Client: What surface does the binder cover?

Consultant: A patch of helices and loops, with both hydrophobic and acidic side chains, on the phage XkdN-like tail assembly chaperone (TAC) from Desulfuromonas thiophila. Every structure and binding outcome here is computed, with no experiment behind it.

Client: The target sequence is: MKLQKMTQAWFDLPGDPDGAAFEIKHLRAGEIAKITEATSKRRFEFRKGESGELEPIPIFETDGAGERERVIAEAVAGWKNILDADGAPLECTAENRLRLCRELSEADFAALVLFVQDCRRKLAAEIKKQDEAREKN

The starting nanobody, numbered sequentially along its chain, is: QVQLAESGGGLVQPGGSLRLSCSASGGGSLLIAMGWYRQAPGKQRELVASISMLFVGVTNYADSVKGRFTISRDNVEKRVYLEMNNLKPEDTAVYYCNAEYLGADYWGQGTQVTVSS

Backbone model:
């Protein structure tokens, strides 16, 4: 019998009276690298070379806030017990995940980042435990 | 669908205290924050204090009320309180409860606070 590989898990939002929860998926290093690349821009600064002429030096700038938004938007695969204005379930679309990030205060967004990061660590630990169990069997 | 119930306003002498309360009821999206705004005659509505209803409960205060007003929350009951101490005539205004949900804001009907000798 082959163990089912875990790639996602549900995590309750702490203290939410309506029982809101996020489904968090495992992100591999390649997926994170794609997000970093997508939120980075290249520009050039000029400095003097050995002969005194200006030469371009590439500078890579990252959008740290944009990167954190996209990690959350990619890691959150679903949610439940969150309603729209009409009382129907609010669809967990990419647009709504980004809206959540952008409608929070800076401090609450930082807290959301930490919460999602903690969920991802717990999920990764469980995946590792299951992989070790599979190796024994 | 979300309804806000405010209480606690009134008339008080300078240096006095009042405690405002507000609760949110009804269905809505994710409750992000609650707080109090105030509006004096002829002025725009201004933030007095807010508190996040998610996670840590981060507070924010207008400079004019720091050290005198304290906002607190009860997440389970979707309720916030504003304890107003050392009240000044400048604090006279209609105080409005605000509840910020993902995608929508809701407002109370307002309660009058009057600070007069």
């Amino acid at each position: 019998m082959k163990l089912q590989k875990m790639t996602q898990a549900w995590f309750d939002l702490p203290g939410d009276p309506d029982g809101a929860a996020f489904e968090i998926k495992h992100l591999r290093a390649g997926e994170i690298a794609k997000i970093t690349e997508a939120t980075s821009k290249r520009r050039f600064e000029f400095r003097k070379g050995e002969s005194g002429e200006l030469e371009p030096i590439p500078i890579f700038e990252t959008d740290g806030a944009g990167e954190r938004e996209r990690v959350i938007a990619e890691a959150v695969a679903g949610w439940k017990n969150i309603l729209d204005a009409d009382g129907a379930p609010l669809e967990c679309t990419a647009e709504n995940r980004l809206r959540l990030c952008r409608e929070l205060s800076e401090a609450d967004f930082a807290a959301l980042v930490l919460f999602v990061q903690d969920c991802r660590r717990k999920l990764a630990a469980e995946i590792k435990k299951q992989d070790e169990a599979r190796e024994k069997n | 669908q979300v309804q806000l119930a405010e209480s606690g306003g009134g008339l008080v002498q300078p240096g006095g205290s009042l405690r405002l309360s507000c609760s949110a009821s009804g269905g809505g999206s994710l409750l992000i924050a609650m707080g109090w705004y105030r509006q004096a005659p002829g002025k725009q509505r201004e933030l007095v204090a807010s508190i996040s209803m998610l996670f840590v409960g981060v507070t924010n205060y207008a400079d004019s009320v720091k050290g005198r007003f304290t906002i607190s929350r009860d997440n389970v009951e979707k309720r916030v309180y504003l304890e107003m101490n050392n009240l000044k005539p400048e604090d006279t205004a209609v105080y409005y409860c605000n509840a910020e949900y993902l995608g929508a804001d809701y407002w109370g009907q307002g309660t009058q606070v009057t600070v007069s000798s």

Is binding tighter or looser after I32F+L54D?

Consultant: Far looser, by prediction, with no reliable pose. The binder's I32 in CDR1 rests on target L104, and its L54 in CDR2 grazes target L104 and D108. A ring may crowd the site, or aspartate may repel D108, but the two effects can't be separated.

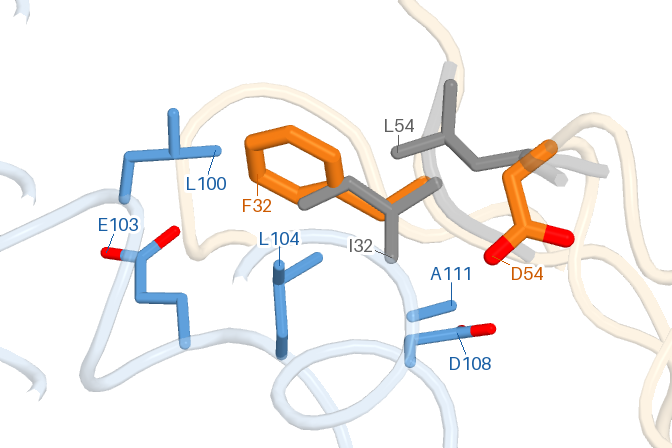
I32F+L54D overlaid on the earlier pose near target L104 and D108, with old side chains gray, new ones orange and target residues blue. In every panel, a dashed line is a polar contact in that particular model; the text counts only contacts that most of the models share.

Client: Does S29A+L102Y hurt binding?

Consultant: Yes, badly in the model, which finds no convincing placement. Binder S29 bonds to target L83 through its backbone, as alanine also could. That casts suspicion on CDR3's L102, whose seat against target L90, R99 and L100 may not accommodate tyrosine.

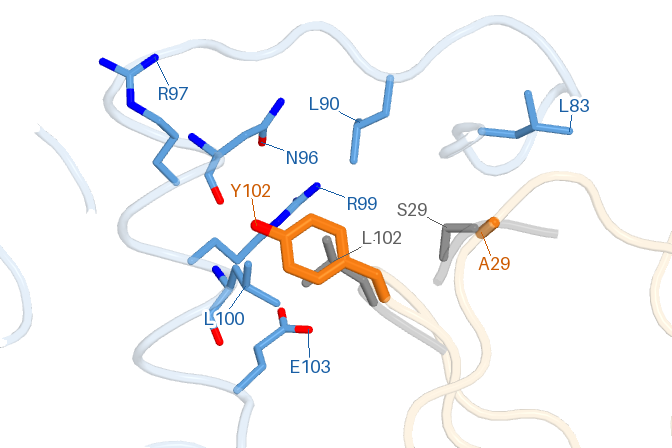
S29A+L102Y overlaid on the earlier pose near target L83, L90 and L100.

Client: Any binding benefit from S29T+F55T?

Consultant: None. It's a large predicted liability, and docking becomes uncertain. CDR2's F55 covers target L13, A111, L112 and F115, a hydrophobic patch that small, polar threonine would probably leave exposed. The added branch at binder position 29 may also contribute.

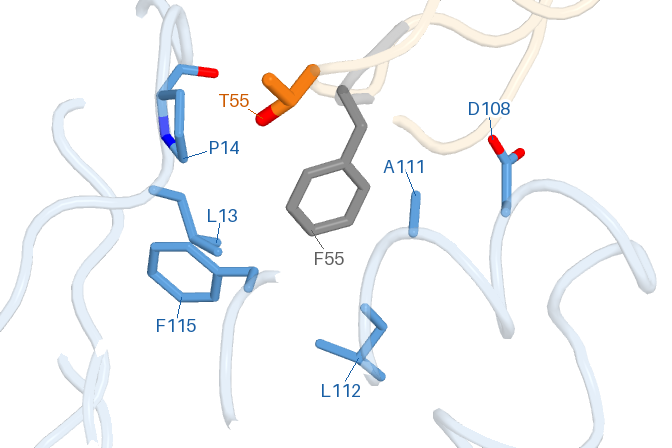
F55T overlaid on the earlier pose near target L13, A111, L112 and F115.

Client: Does F55Y+Y101F compromise binding relative to the current lead?

Consultant: Yes, severely: no dependable complex is predicted. CDR3's Y101 only brushes target E103, so I suspect the new hydroxyl at binder position 55, facing that greasy patch.

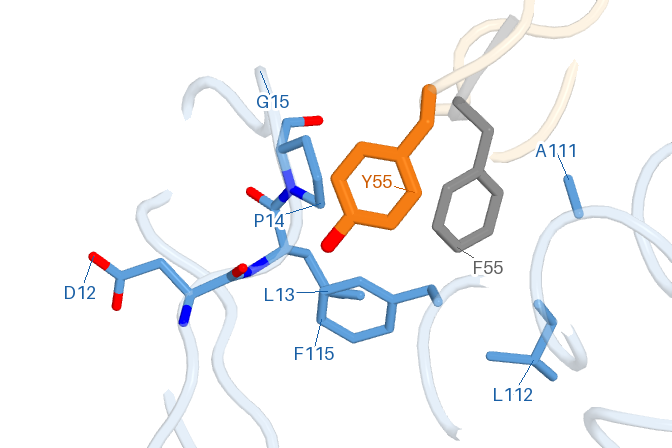
F55Y overlaid on the earlier pose near target L13, P14 and L112.

Client: Does Y101L+Y106V make this a weaker binder?

Consultant: No, a stronger one by prediction, and it becomes the current lead. In CDR3, L101 packs against target A85, where Y101 only brushed E103. V106 grazes A85 too, whereas Y106 had no stable contact.

Elsewhere, binder V2 gains a backbone hydrogen bond to target A85, G28 gains one to D18, and L54 settles on L104, though F55 leaves F115. Smaller side chains may let the target loop approach, but neither mutation earns the credit alone.

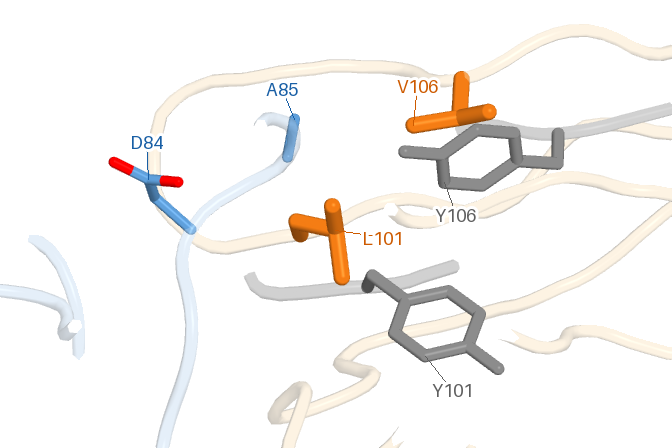
Y101L+Y106V beside target D84 and A85.

Client: Tighter or looser after S29W+S52N?

Consultant: Much looser in the prediction, with no settled pose. Binder S29 lightly touches target D18, L83 and D84, and CDR2's S52 hydrogen-bonds to target D108. Tryptophan may be too large, or asparagine may misplace that bond.

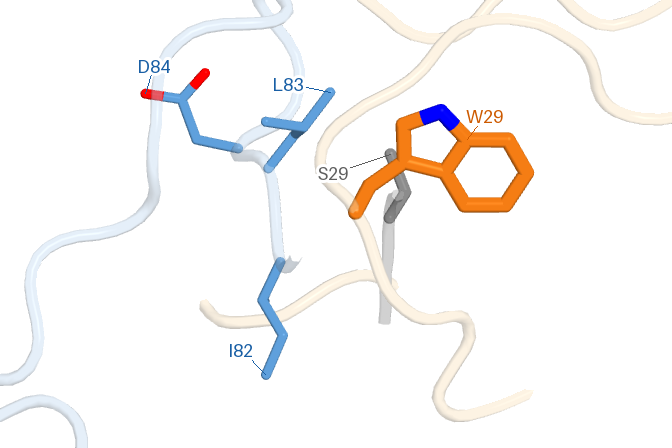
S29W overlaid on the earlier pose near target I82, L83 and D84.

Client: Does F55Y+G103T hurt?

Consultant: Yes, the predicted loss is large, and the placement is unreliable. Binder F55 lies against target D108, A111 and L112, while CDR3's G103 makes a backbone hydrogen bond to target E103. Threonine could distort that backbone. Tyrosine at 55 is again suspect, though never tried alone.

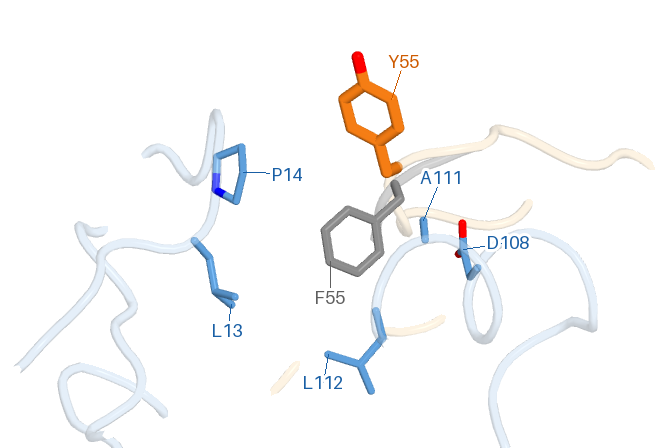
F55Y overlaid on the earlier pose near target D108, A111 and L112.

Client: Any benefit from V56N?

Consultant: None. This mutation alone is a major computed liability, leaving no credible pose. CDR2's V56 packs on target A107 and bonds to D108 through its backbone. Polar asparagine plausibly suits the alanine poorly and may shift the loop.

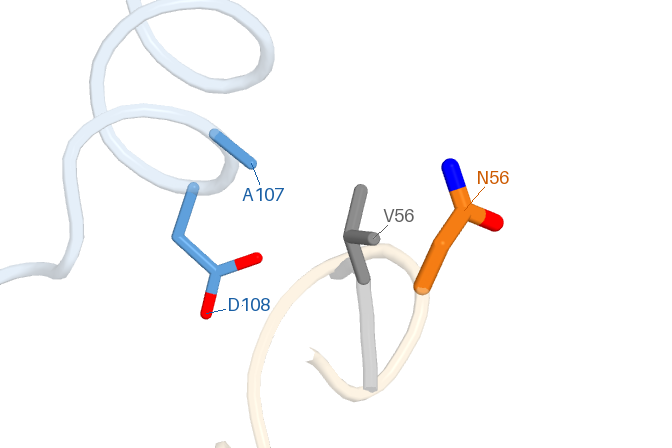
V56N overlaid on the earlier pose near target A107 and D108.

Client: Does L102F compromise binding?

Consultant: Yes, predicted binding falls. Binder L102 nestles among target W79, L90, N96, R99 and L100. Phenylalanine keeps most of these but trades W79 for E103. Binder F55 gains target L13, yet V2 loses its backbone bond to A85, and L54 and F55 lose theirs to D108. The ring seems to fit only by displacing the binder.

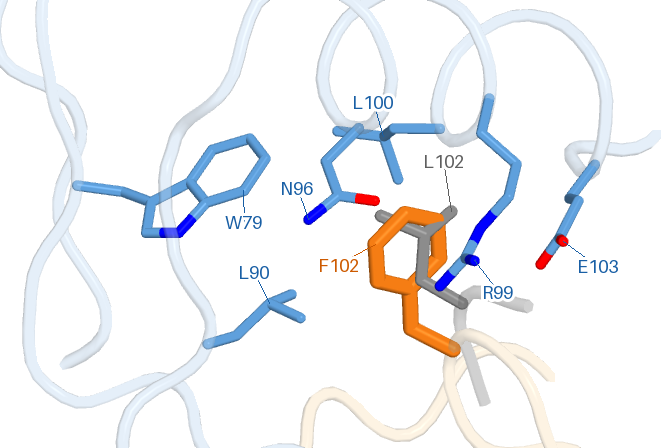
L102F among target W79, L90, N96, R99, L100 and E103.

Client: Does S52L+F55Q weaken the binder?

Consultant: Yes, the model makes it far weaker and cannot place it reliably. Leucine lacks the hydroxyl that binder S52 offers target D108, and glutamine replaces the ring on target A111 and L112 with a polar group. Either could be responsible.

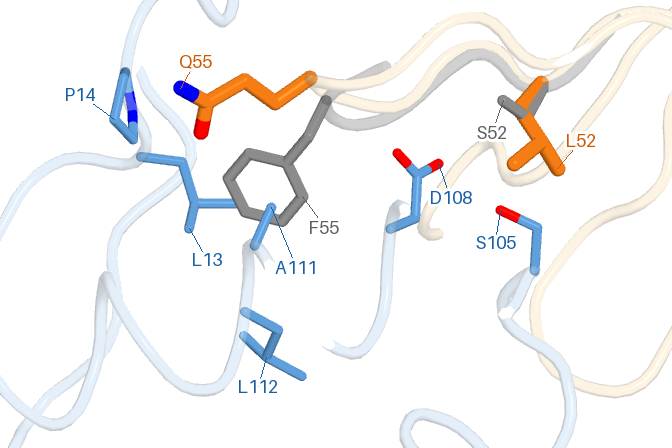
S52L+F55Q overlaid on the earlier pose near target D108, A111 and L112.

Client: Tighter or looser after L101Y+L102F?

Consultant: Looser, as computed. Binder Y101 gives up leucine's contact with target A85, while F102 keeps W79 this time but swaps N96 for E103. Binder S29, L30 and L54 gain packing, but V2 and G28 lose their backbone bonds to the target. As with L102F alone, extra bulk may be unseating the binder.

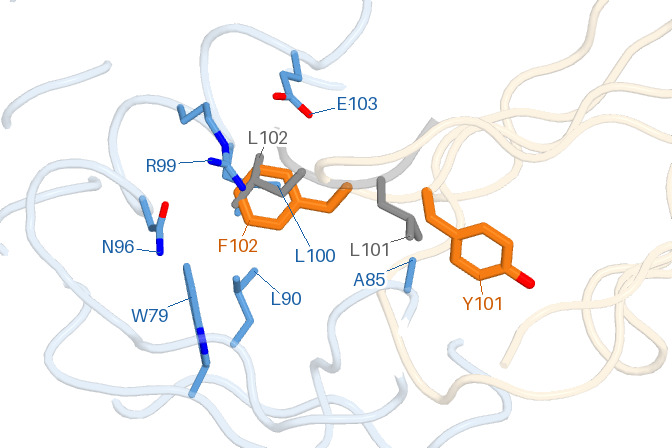
L101Y+L102F near target A85, W79, L90 and L100.

Client: Does L30F hurt?

Consultant: Yes, heavily by prediction, with no trustworthy pose. CDR1's L30 only skims target L13, I82, L83 and L100. Such light contacts don't explain the loss, though the space may be too narrow for a ring.

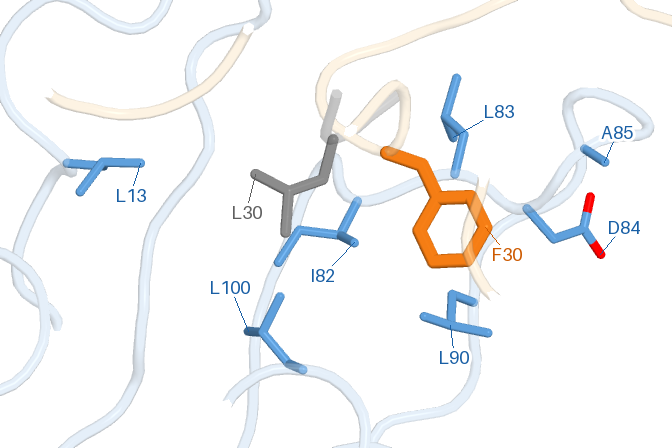
L30F near target L13, I82, L83 and L100.

Client: Any benefit from G28Y+L102F?

Consultant: None. It's a severe predicted liability, without a convincing complex. CDR1's G28 bonds through its backbone to target D18 and L83. Since L102F alone does less harm in its pocket, tyrosine probably adds trouble by crowding those loops.

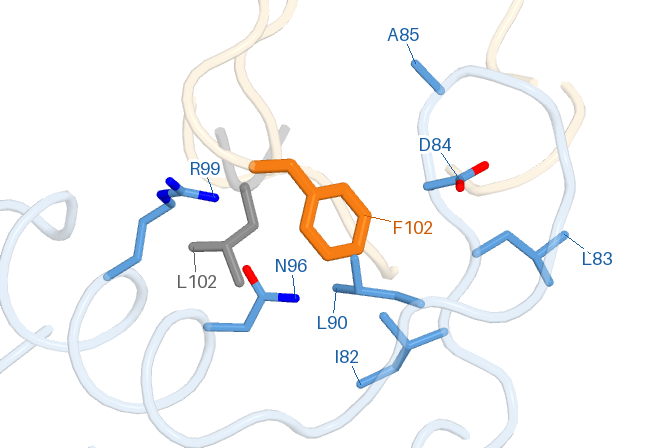
L102F overlaid on the earlier pose near target L90, N96 and R99.

Client: Does I32L+L54I compromise binding relative to the current lead?

Consultant: No, it's a predicted improvement, and both mutations are carried forward. Binder I32 packs on target E103 and L104, whereas L32 just skims those and L100. Binder L54 packs on target L104 and bonds to D108, whereas I54 only grazes both. Binder V56 gains packing on D108, while F55 loses its backbone bond there. These mostly lighter contacts don't explain the gain.

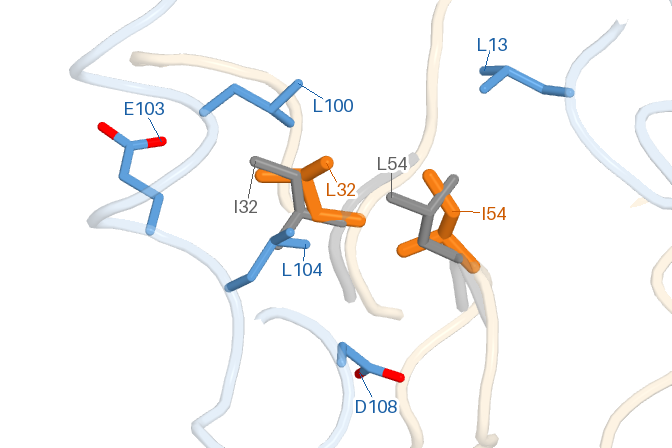
I32L+L54I near target L100, E103, L104 and D108.

Client: Does G28P make it a weaker binder?

Consultant: No, it is expected to bind more strongly, and the mutation stays. Proline keeps glycine's backbone bond to target L83 and adds packing on D18, N81 and L83, although binder S29 loses a bond to the backbone of target D84. Unlike tyrosine, this compact ring may fill the space without crowding it, and may stiffen CDR1.

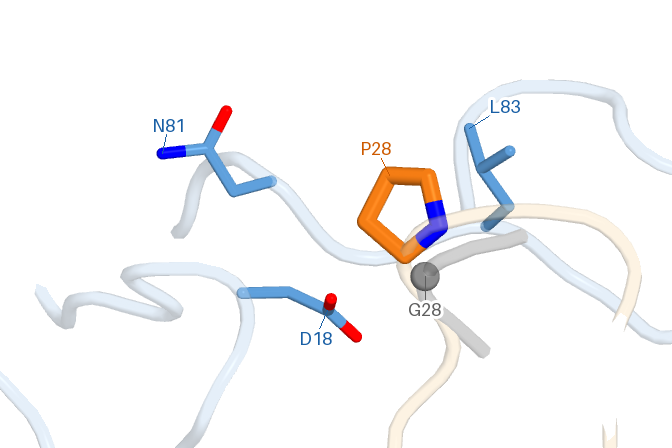
G28P beside target D18, N81 and L83.

Client: Which design is best overall?

Consultant: The one carrying G28P+I32L+L54I+Y101L+Y106V, with a confidently modelled interface and far better predicted binding than the start. Its sequence is: QVQLAESGGGLVQPGGSLRLSCSASGGPSLLLAMGWYRQAPGKQRELVASISMIFVGVTNYADSVKGRFTISRDNVEKRVYLEMNNLKPEDTAVYYCNAELLGADVWGQGTQVTVSS

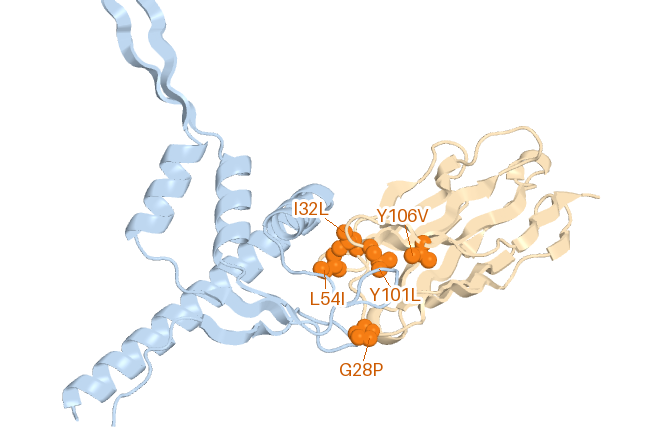
The final complex, with the target pale blue, the binder pale orange and side chains that differ from the start as orange spheres.

Client: So what does this target want?

Consultant: The predictions favor modestly sized hydrophobic side chains on the binder: leucine at 102 against target L90, R99 and L100, leucine at 101 against A85, leucine at 30 against I82, valine at 56 against A107, and proline at 28 against D18, N81 and L83. Aliphatic residues also suit binder positions 32, 54 and 106, though these changed only in pairs.

They favor keeping the binder's F55 on target A111 and L112, S52 bonded to D108, and framework K78 in its salt bridge with D18, although K78 is never varied. Backbone bonds from binder V2, P28, V56 and G103 to target A85, L83, D108 and E103, respectively, complete the fit.

The clearest things to avoid are phenylalanine at binder position 30 or 102 and asparagine at 56. Polar replacements at 55, aspartate at 54 and aromatic rings at 28, 29 or 32 also look unfavorable, but that evidence comes only from paired mutations.